# Substitutions in a nanobody designed against a bacterial DUF3791 domain-containing protein

Target, the DUF3791 domain-containing protein: MKTTKPDYGLNEIEFAIFCIENIATSLNKDSVETYDILKTTGILDEYILPCYDVLHTQGKDYIINDIIELMKRKGVEERSDKV

Starting nanobody, numbered sequentially along the chain: QVQLVETGGGLVQAGGSLRLSCAASGNNFRILVMGWYRQAPGKQRELVAAILRRGGTYYADSVQGRFTISRDNAKNAVYLQMNSLTPEDTAVYFCNANILDYDDGGRLSYYWGQGTQVTVSS

All structures and outcomes here are computed rather than measured, and real binding may differ.

## The central patch and the CDR3 edge

Following Y58T in round 1, the binder is predicted to bind about as strongly as before. Tyr58, in CDR2, rests against target Thr57. Threonine keeps that contact, adds a hydrogen bond to it and reaches target Val54, perhaps offsetting the loss of the ring. The starting design is retained.

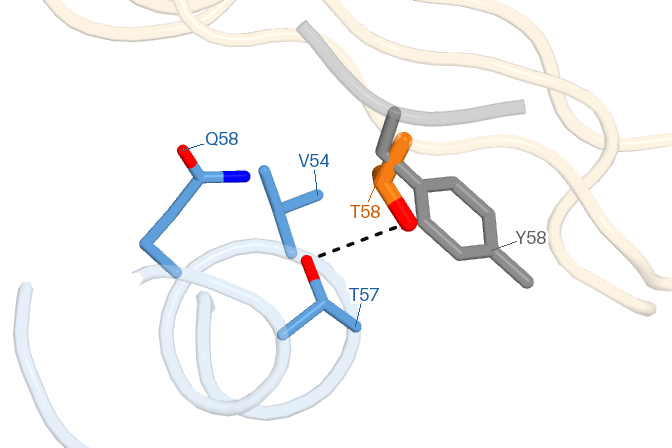
Y58T near target Val54, Thr57 and Gln58, with the old side chain gray, the new one orange and target residues blue. Here and below, any dashes link polar atoms that lie close in one sampled model; only those that persist from model to model count as bonds in the text.

Versus the starting design, the V33G+G105V variant of round 2 is predicted to be the weaker binder, and it is dropped. Val33 in CDR1 lies against target Tyr47, Cys51 and Val54, while Gly105 in CDR3 only grazes target Glu77. The variant cannot be placed reliably. Removing a side chain from a nonpolar patch is a plausible cause, but the two effects are not separated.

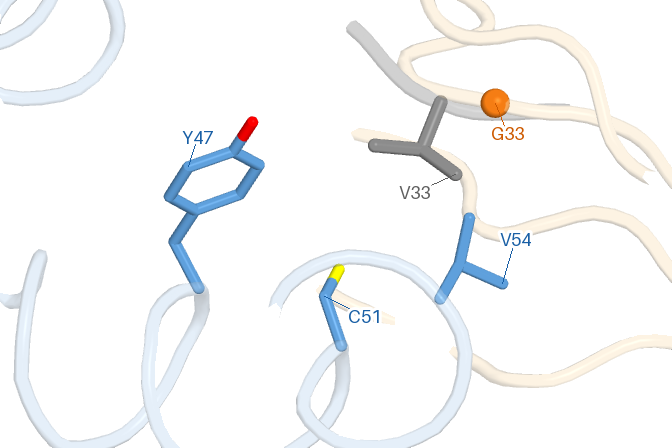
V33G beside target Tyr47, Cys51 and Val54.

Bearing G105S in round 3, the binder has essentially unchanged predicted affinity. Serine makes no lasting target contact, which suggests a peripheral position. Elsewhere, binder Arg54 gains contact with target Asp66, while binder Tyr102 and Leu108 lose interactions with target Arg73 and Leu70, respectively. Glycine stays.

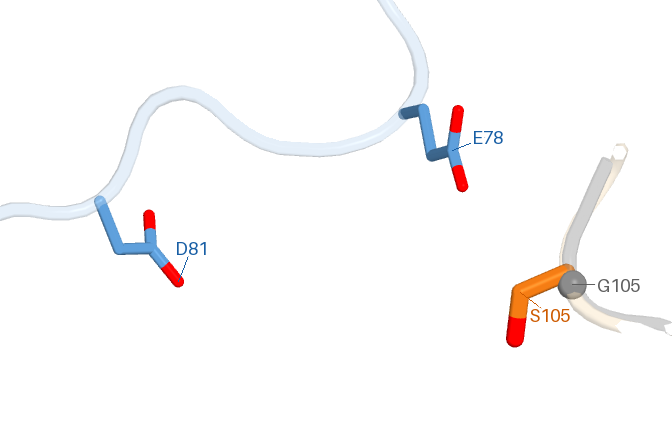
G105S with target Glu78 and Asp81.

Judged against the starting design, the Y110F variant of round 4 has a modelled hold that is neither firmer nor looser. Tyr110 in CDR3 lies against target Pro50, and phenylalanine touches both Pro50 and Cys51. The hydroxyl appears dispensable here, and the substitution is not kept.

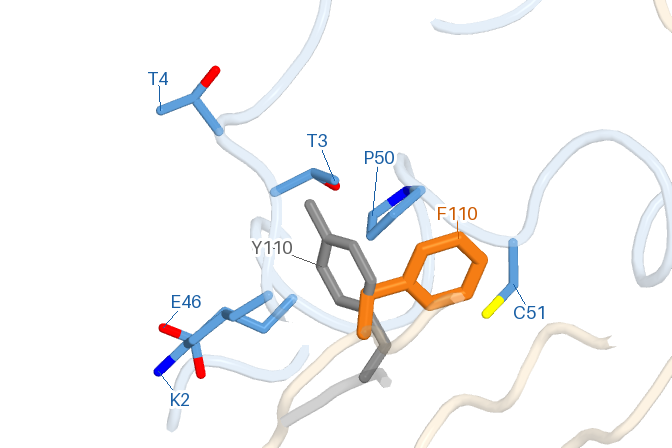
Y110F near target Glu46, Pro50 and Cys51.

If the binder is edited by R53Y+N98Y, as in round 5, it is expected to bind less strongly. Arg53 in CDR2 forms salt bridges with target Asp66 and Glu69 and hydrogen bonds to the Asp66 backbone. Asn98 in CDR3 bonds to the backbone of target Glu46 and touches Tyr47 and Cys51. The variant has no dependable binding geometry and is discarded. Lost charge pairing or crowding at position 98 could each be responsible.

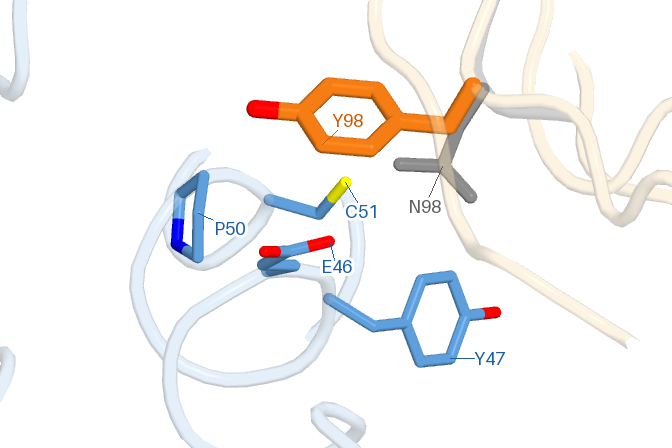
N98Y among target Glu46, Tyr47, Pro50 and Cys51.

## The faces around target Arg73, Tyr47 and Tyr62

In round 6, R30Y+L108I seems to enhance predicted affinity, and the variant becomes the best design so far. Arg30 in CDR1 holds a positive charge near target Arg73, whereas tyrosine lies against that residue and probably relieves the repulsion. In CDR3, Ile108 keeps leucine's contacts with target Ile43 and Leu70 and adds Glu46. Other interactions shift: binder Gly56 gains a backbone hydrogen bond to target Tyr62, while binder Tyr37 loses its bond to target Asp53 and binder Arg53 its salt bridge to target Glu69. Neither substitution can be credited alone.

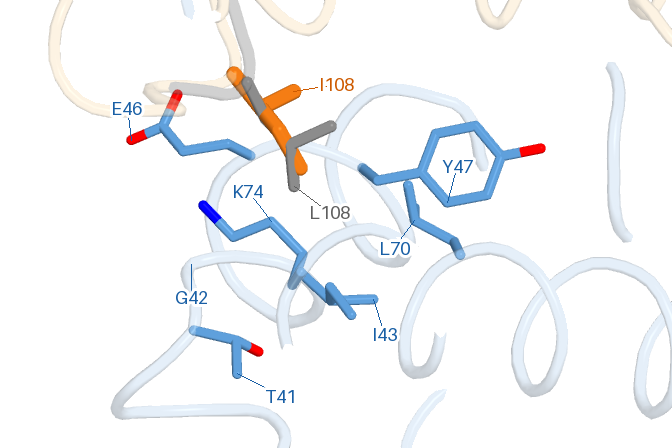
L108I near target Ile43, Glu46, Tyr47 and Leu70.

Following V33I in round 7, the binder is predicted to bind more strongly, and isoleucine is carried forward. In the preceding design, Val33 only brushes target Tyr47 and Cys51. Isoleucine, one carbon larger, fits against both and also against target Val54 and Leu55, apparently filling the nonpolar patch better. In CDR3, Leu100 gains contact with target Arg73, and Arg107 forms a salt bridge with target Glu46.

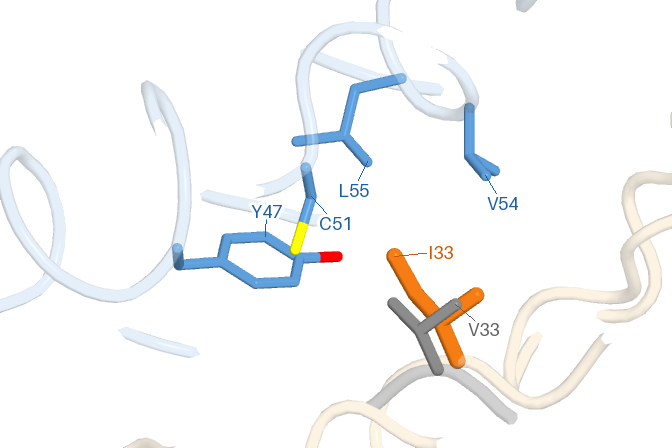
V33I with target Tyr47, Cys51, Val54 and Leu55.

Versus the best design so far, the R54F variant of round 8 is probably the stronger binder in the model, and it takes over. Phenylalanine keeps the arginine's backbone hydrogen bond to target Tyr62 and its contacts with Tyr62 and Asp66, and extends to Glu69. Next to it in CDR2, Arg53 recovers its salt bridge and hydrogen bond with target Asp66 and touches Leu70. A broad ring may both cover this surface and help position its neighbour.

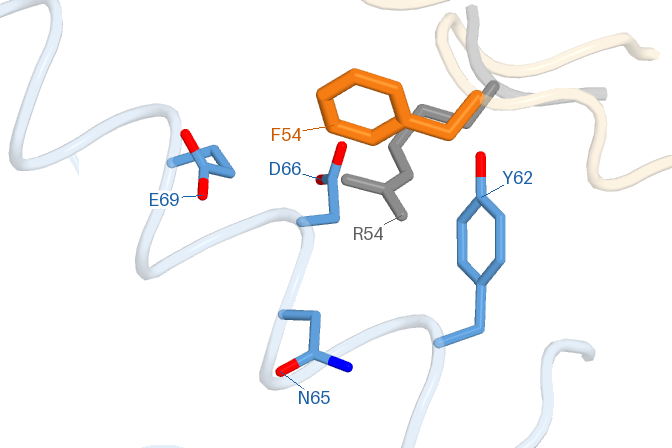
R54F beside target Tyr62, Asp66 and Glu69.

## CDR2 and its neighbours

Bearing I33V+Y58I in round 9, the binder is predicted to bind far less strongly, and the pair is dropped. Returning to valine gives up contact with target Cys51 and Leu55. Ile58 touches target Val54 instead of Thr57, and binder Thr57 loses its backbone hydrogen bond to target Gln58. Round 7 suggests that the valine accounts for some of the decline, although Ile58 may add to it.

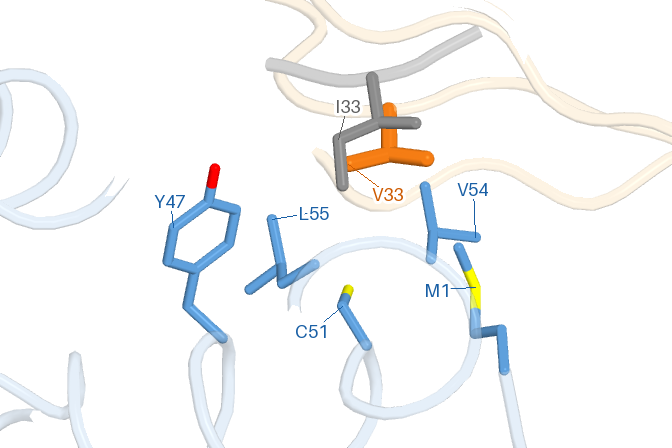
I33V near target Tyr47, Cys51, Val54 and Leu55.

Judged against the best design so far, the G55L+G56D variant of round 10 has a looser predicted hold. Leucine, like Gly55, hardly reaches target Tyr62. Aspartate touches that tyrosine but lacks the backbone hydrogen bond made by Gly56. The loop may need a conformation that glycine adopts easily, though which position matters is unresolved. Both glycines stay.

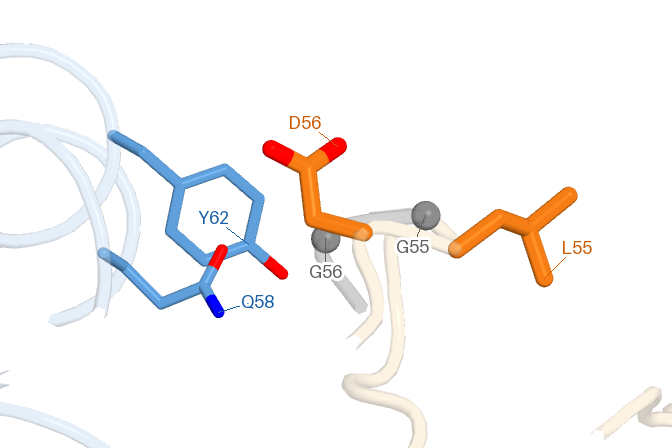
G55L+G56D with target Gln58 and Tyr62.

If the binder carries F54E, as in round 11, it is expected to bind less strongly. Glutamate keeps the interactions with target Tyr62 but loses the ring's contacts with Asp66 and Glu69, which plausibly repel it. Binder Arg53 also disengages from target Asp66 and Leu70, reversing its gains in round 8. Phenylalanine is retained.

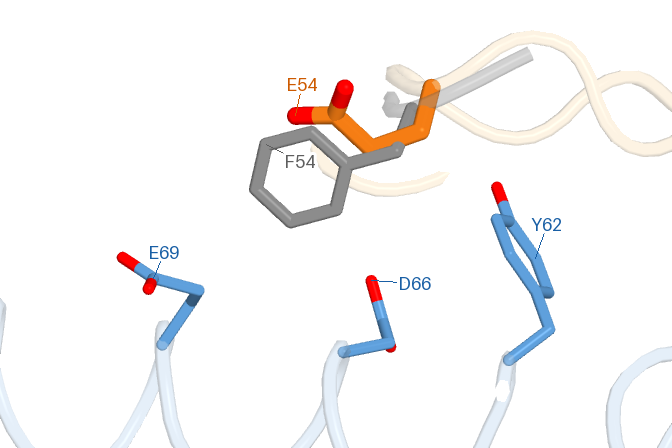
F54E near target Tyr62, Asp66 and Glu69.

In round 12, Y58G+Y110H seems to diminish predicted affinity sharply, and it is not adopted. Gly58 gives up the contact with target Thr57 and only skims Gln58. Tyr110, which in the best design so far hydrogen bonds to the backbone of target Pro50 and lies against Pro50 and Cys51, becomes a histidine that scarcely meets either. Two contact sites recede together, so the cost cannot be apportioned.

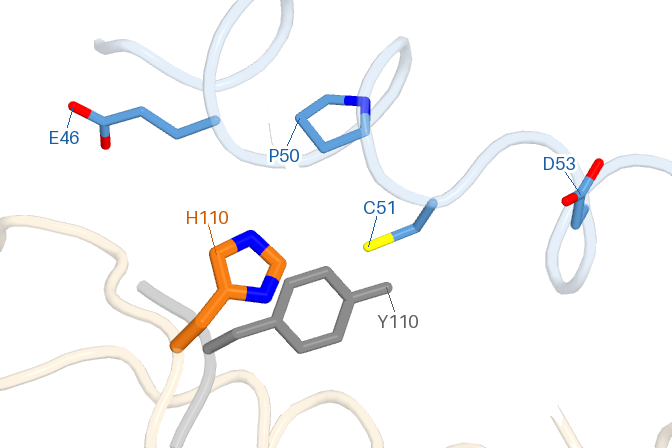
Y110H with target Glu46, Pro50, Cys51 and Asp53.

Following Y58L in round 13, the binder is predicted to bind more weakly, so tyrosine stays. Leucine touches both target Val54 and Thr57, and binder Tyr110 loses its hydrogen bond to target Pro50. Threonine reaches the same target residues in round 1 without a penalty, but adds a hydrogen bond. The site may prefer a hydroxyl-bearing side chain, although those rounds start from different designs.

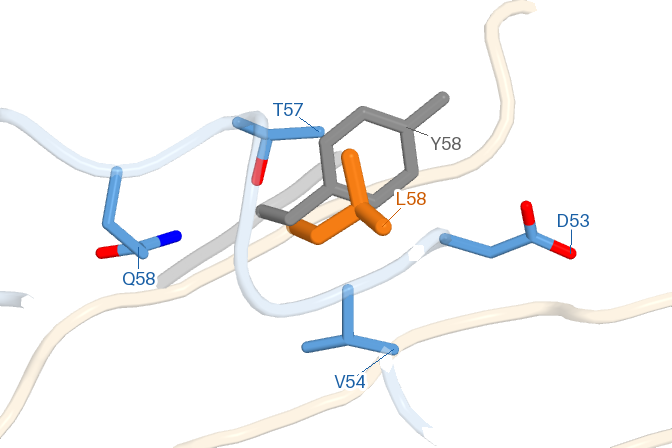
Y58L beside target Asp53, Val54, Thr57 and Gln58.

Versus the best design so far, the T57Q variant of round 14 is predicted to be an equally good binder. Both side chains leave the backbone hydrogen bond to target Gln58 in place, which probably explains the tolerance. Threonine is kept.

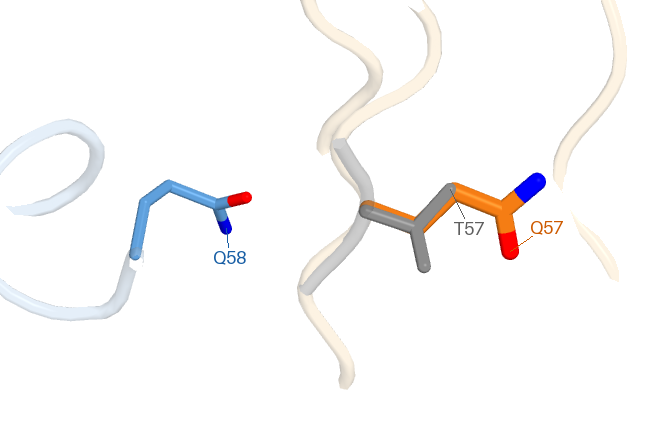
T57Q with target Gln58.

## CDR3 and the CDR2 contact with target Tyr62

Bearing I99A+Y110P in round 15, the binder is predicted to bind more strongly, and this becomes the best design so far. Neither isoleucine nor alanine at position 99 makes a persistent target contact, and proline gives up the interactions of Tyr110 with target Pro50 and Cys51. The only gain is between binder Ile108 and target Tyr47, so the contacts do not readily explain the result. The pair may reshape or stiffen CDR3.

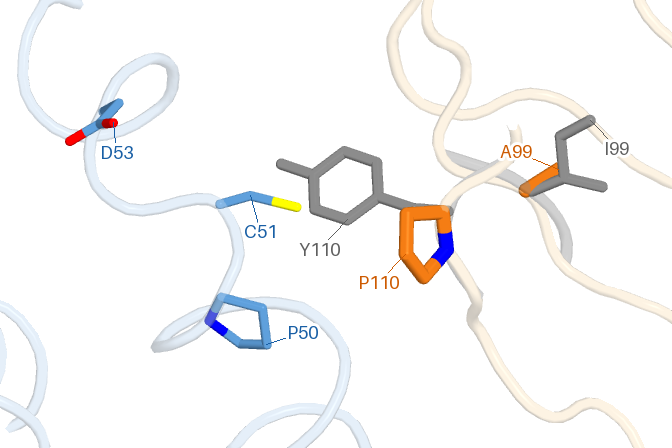
I99A+Y110P with target Pro50, Cys51 and Asp53.

Judged against that design, the G106D variant of round 16 has about the same modelled hold. Aspartate preserves the backbone hydrogen bond to target Lys74 but forms no salt bridge with it, so the added charge appears to contribute little. Glycine is retained.

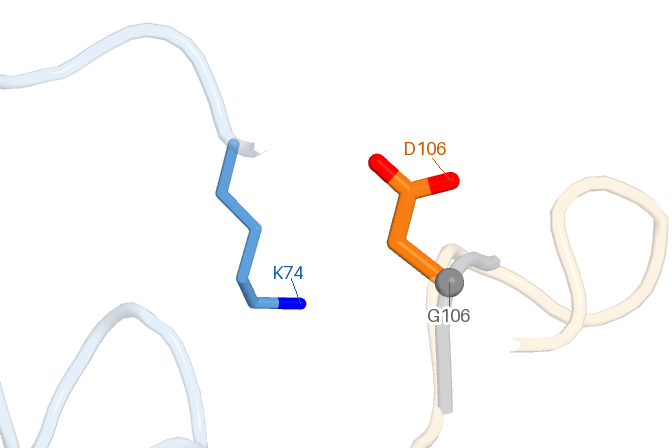
G106D beside target Lys74.

If the binder is edited by L52H+F54V, as in round 17, it is expected to bind less strongly. Leu52 lies against target Val54, Gln58 and Tyr62. Histidine leaves the first two and hydrogen bonds to target Tyr47, Tyr62 and Asp66. Valine at binder position 54 keeps only its side-chain contact with target Tyr62. Binder Arg53 loses its hydrogen bond to target Asp66, and framework Leu47 separates from target Asp53 and Val54. The new polar bonds apparently fail to offset these combined losses, and the pair is dropped.

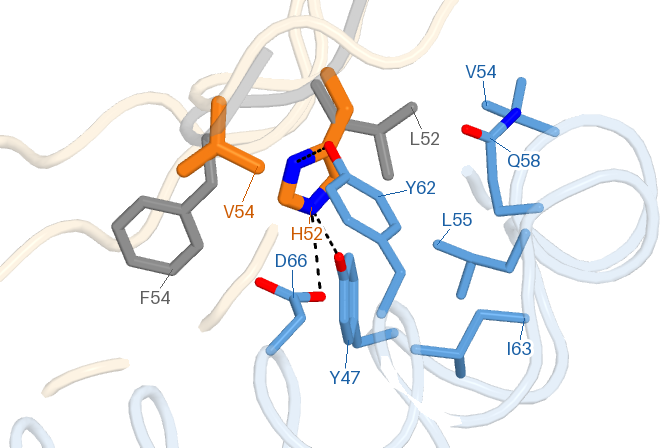
L52H+F54V among target Tyr47, Val54, Gln58, Tyr62 and Asp66.

## The resulting interface

The best design overall comes from round 15 and carries R30Y+V33I+R54F+I99A+L108I+Y110P. It is predicted to bind far more strongly than the starting design, with a confidently modelled interface.

Final sequence: QVQLVETGGGLVQAGGSLRLSCAASGNNFYILIMGWYRQAPGKQRELVAAILRFGGTYYADSVQGRFTISRDNAKNAVYLQMNSLTPEDTAVYFCNANALDYDDGGRISPYWGQGTQVTVSS

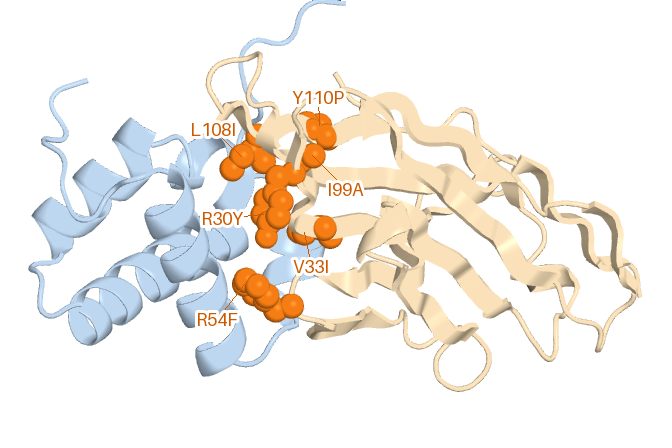
The final complex, with the target pale blue, the binder pale orange and side chains that differ from the start as orange spheres.

The predictions favor close nonpolar coverage of target Tyr47, Cys51, Val54, Leu55 and Leu70. Binder Ile33 is the best-supported choice there, accompanied by Leu32, Leu47, Ala50, Leu52 and Ile108. Against target Tyr62, Asp66 and Glu69, they favor an aromatic ring at binder position 54, with binder Arg53 supplying the charge partner for Asp66. Target Arg73 is met by uncharged binder residues, Tyr30, Leu100 and Tyr102, although Tyr30 is tested only alongside Ile108.

Binder positions 56, 57 and 106 bond through their backbones, and the latter two tolerate the replacements tried. Position 58 appears to suit tyrosine or threonine, while Ala99 and Pro110 are favored as a pair despite making no steady target contact. The predictions argue against shrinking binder residue 33, placing an acid at 54, putting leucine at 58 or replacing both Gly55 and Gly56, and more tentatively against a positive charge at 30.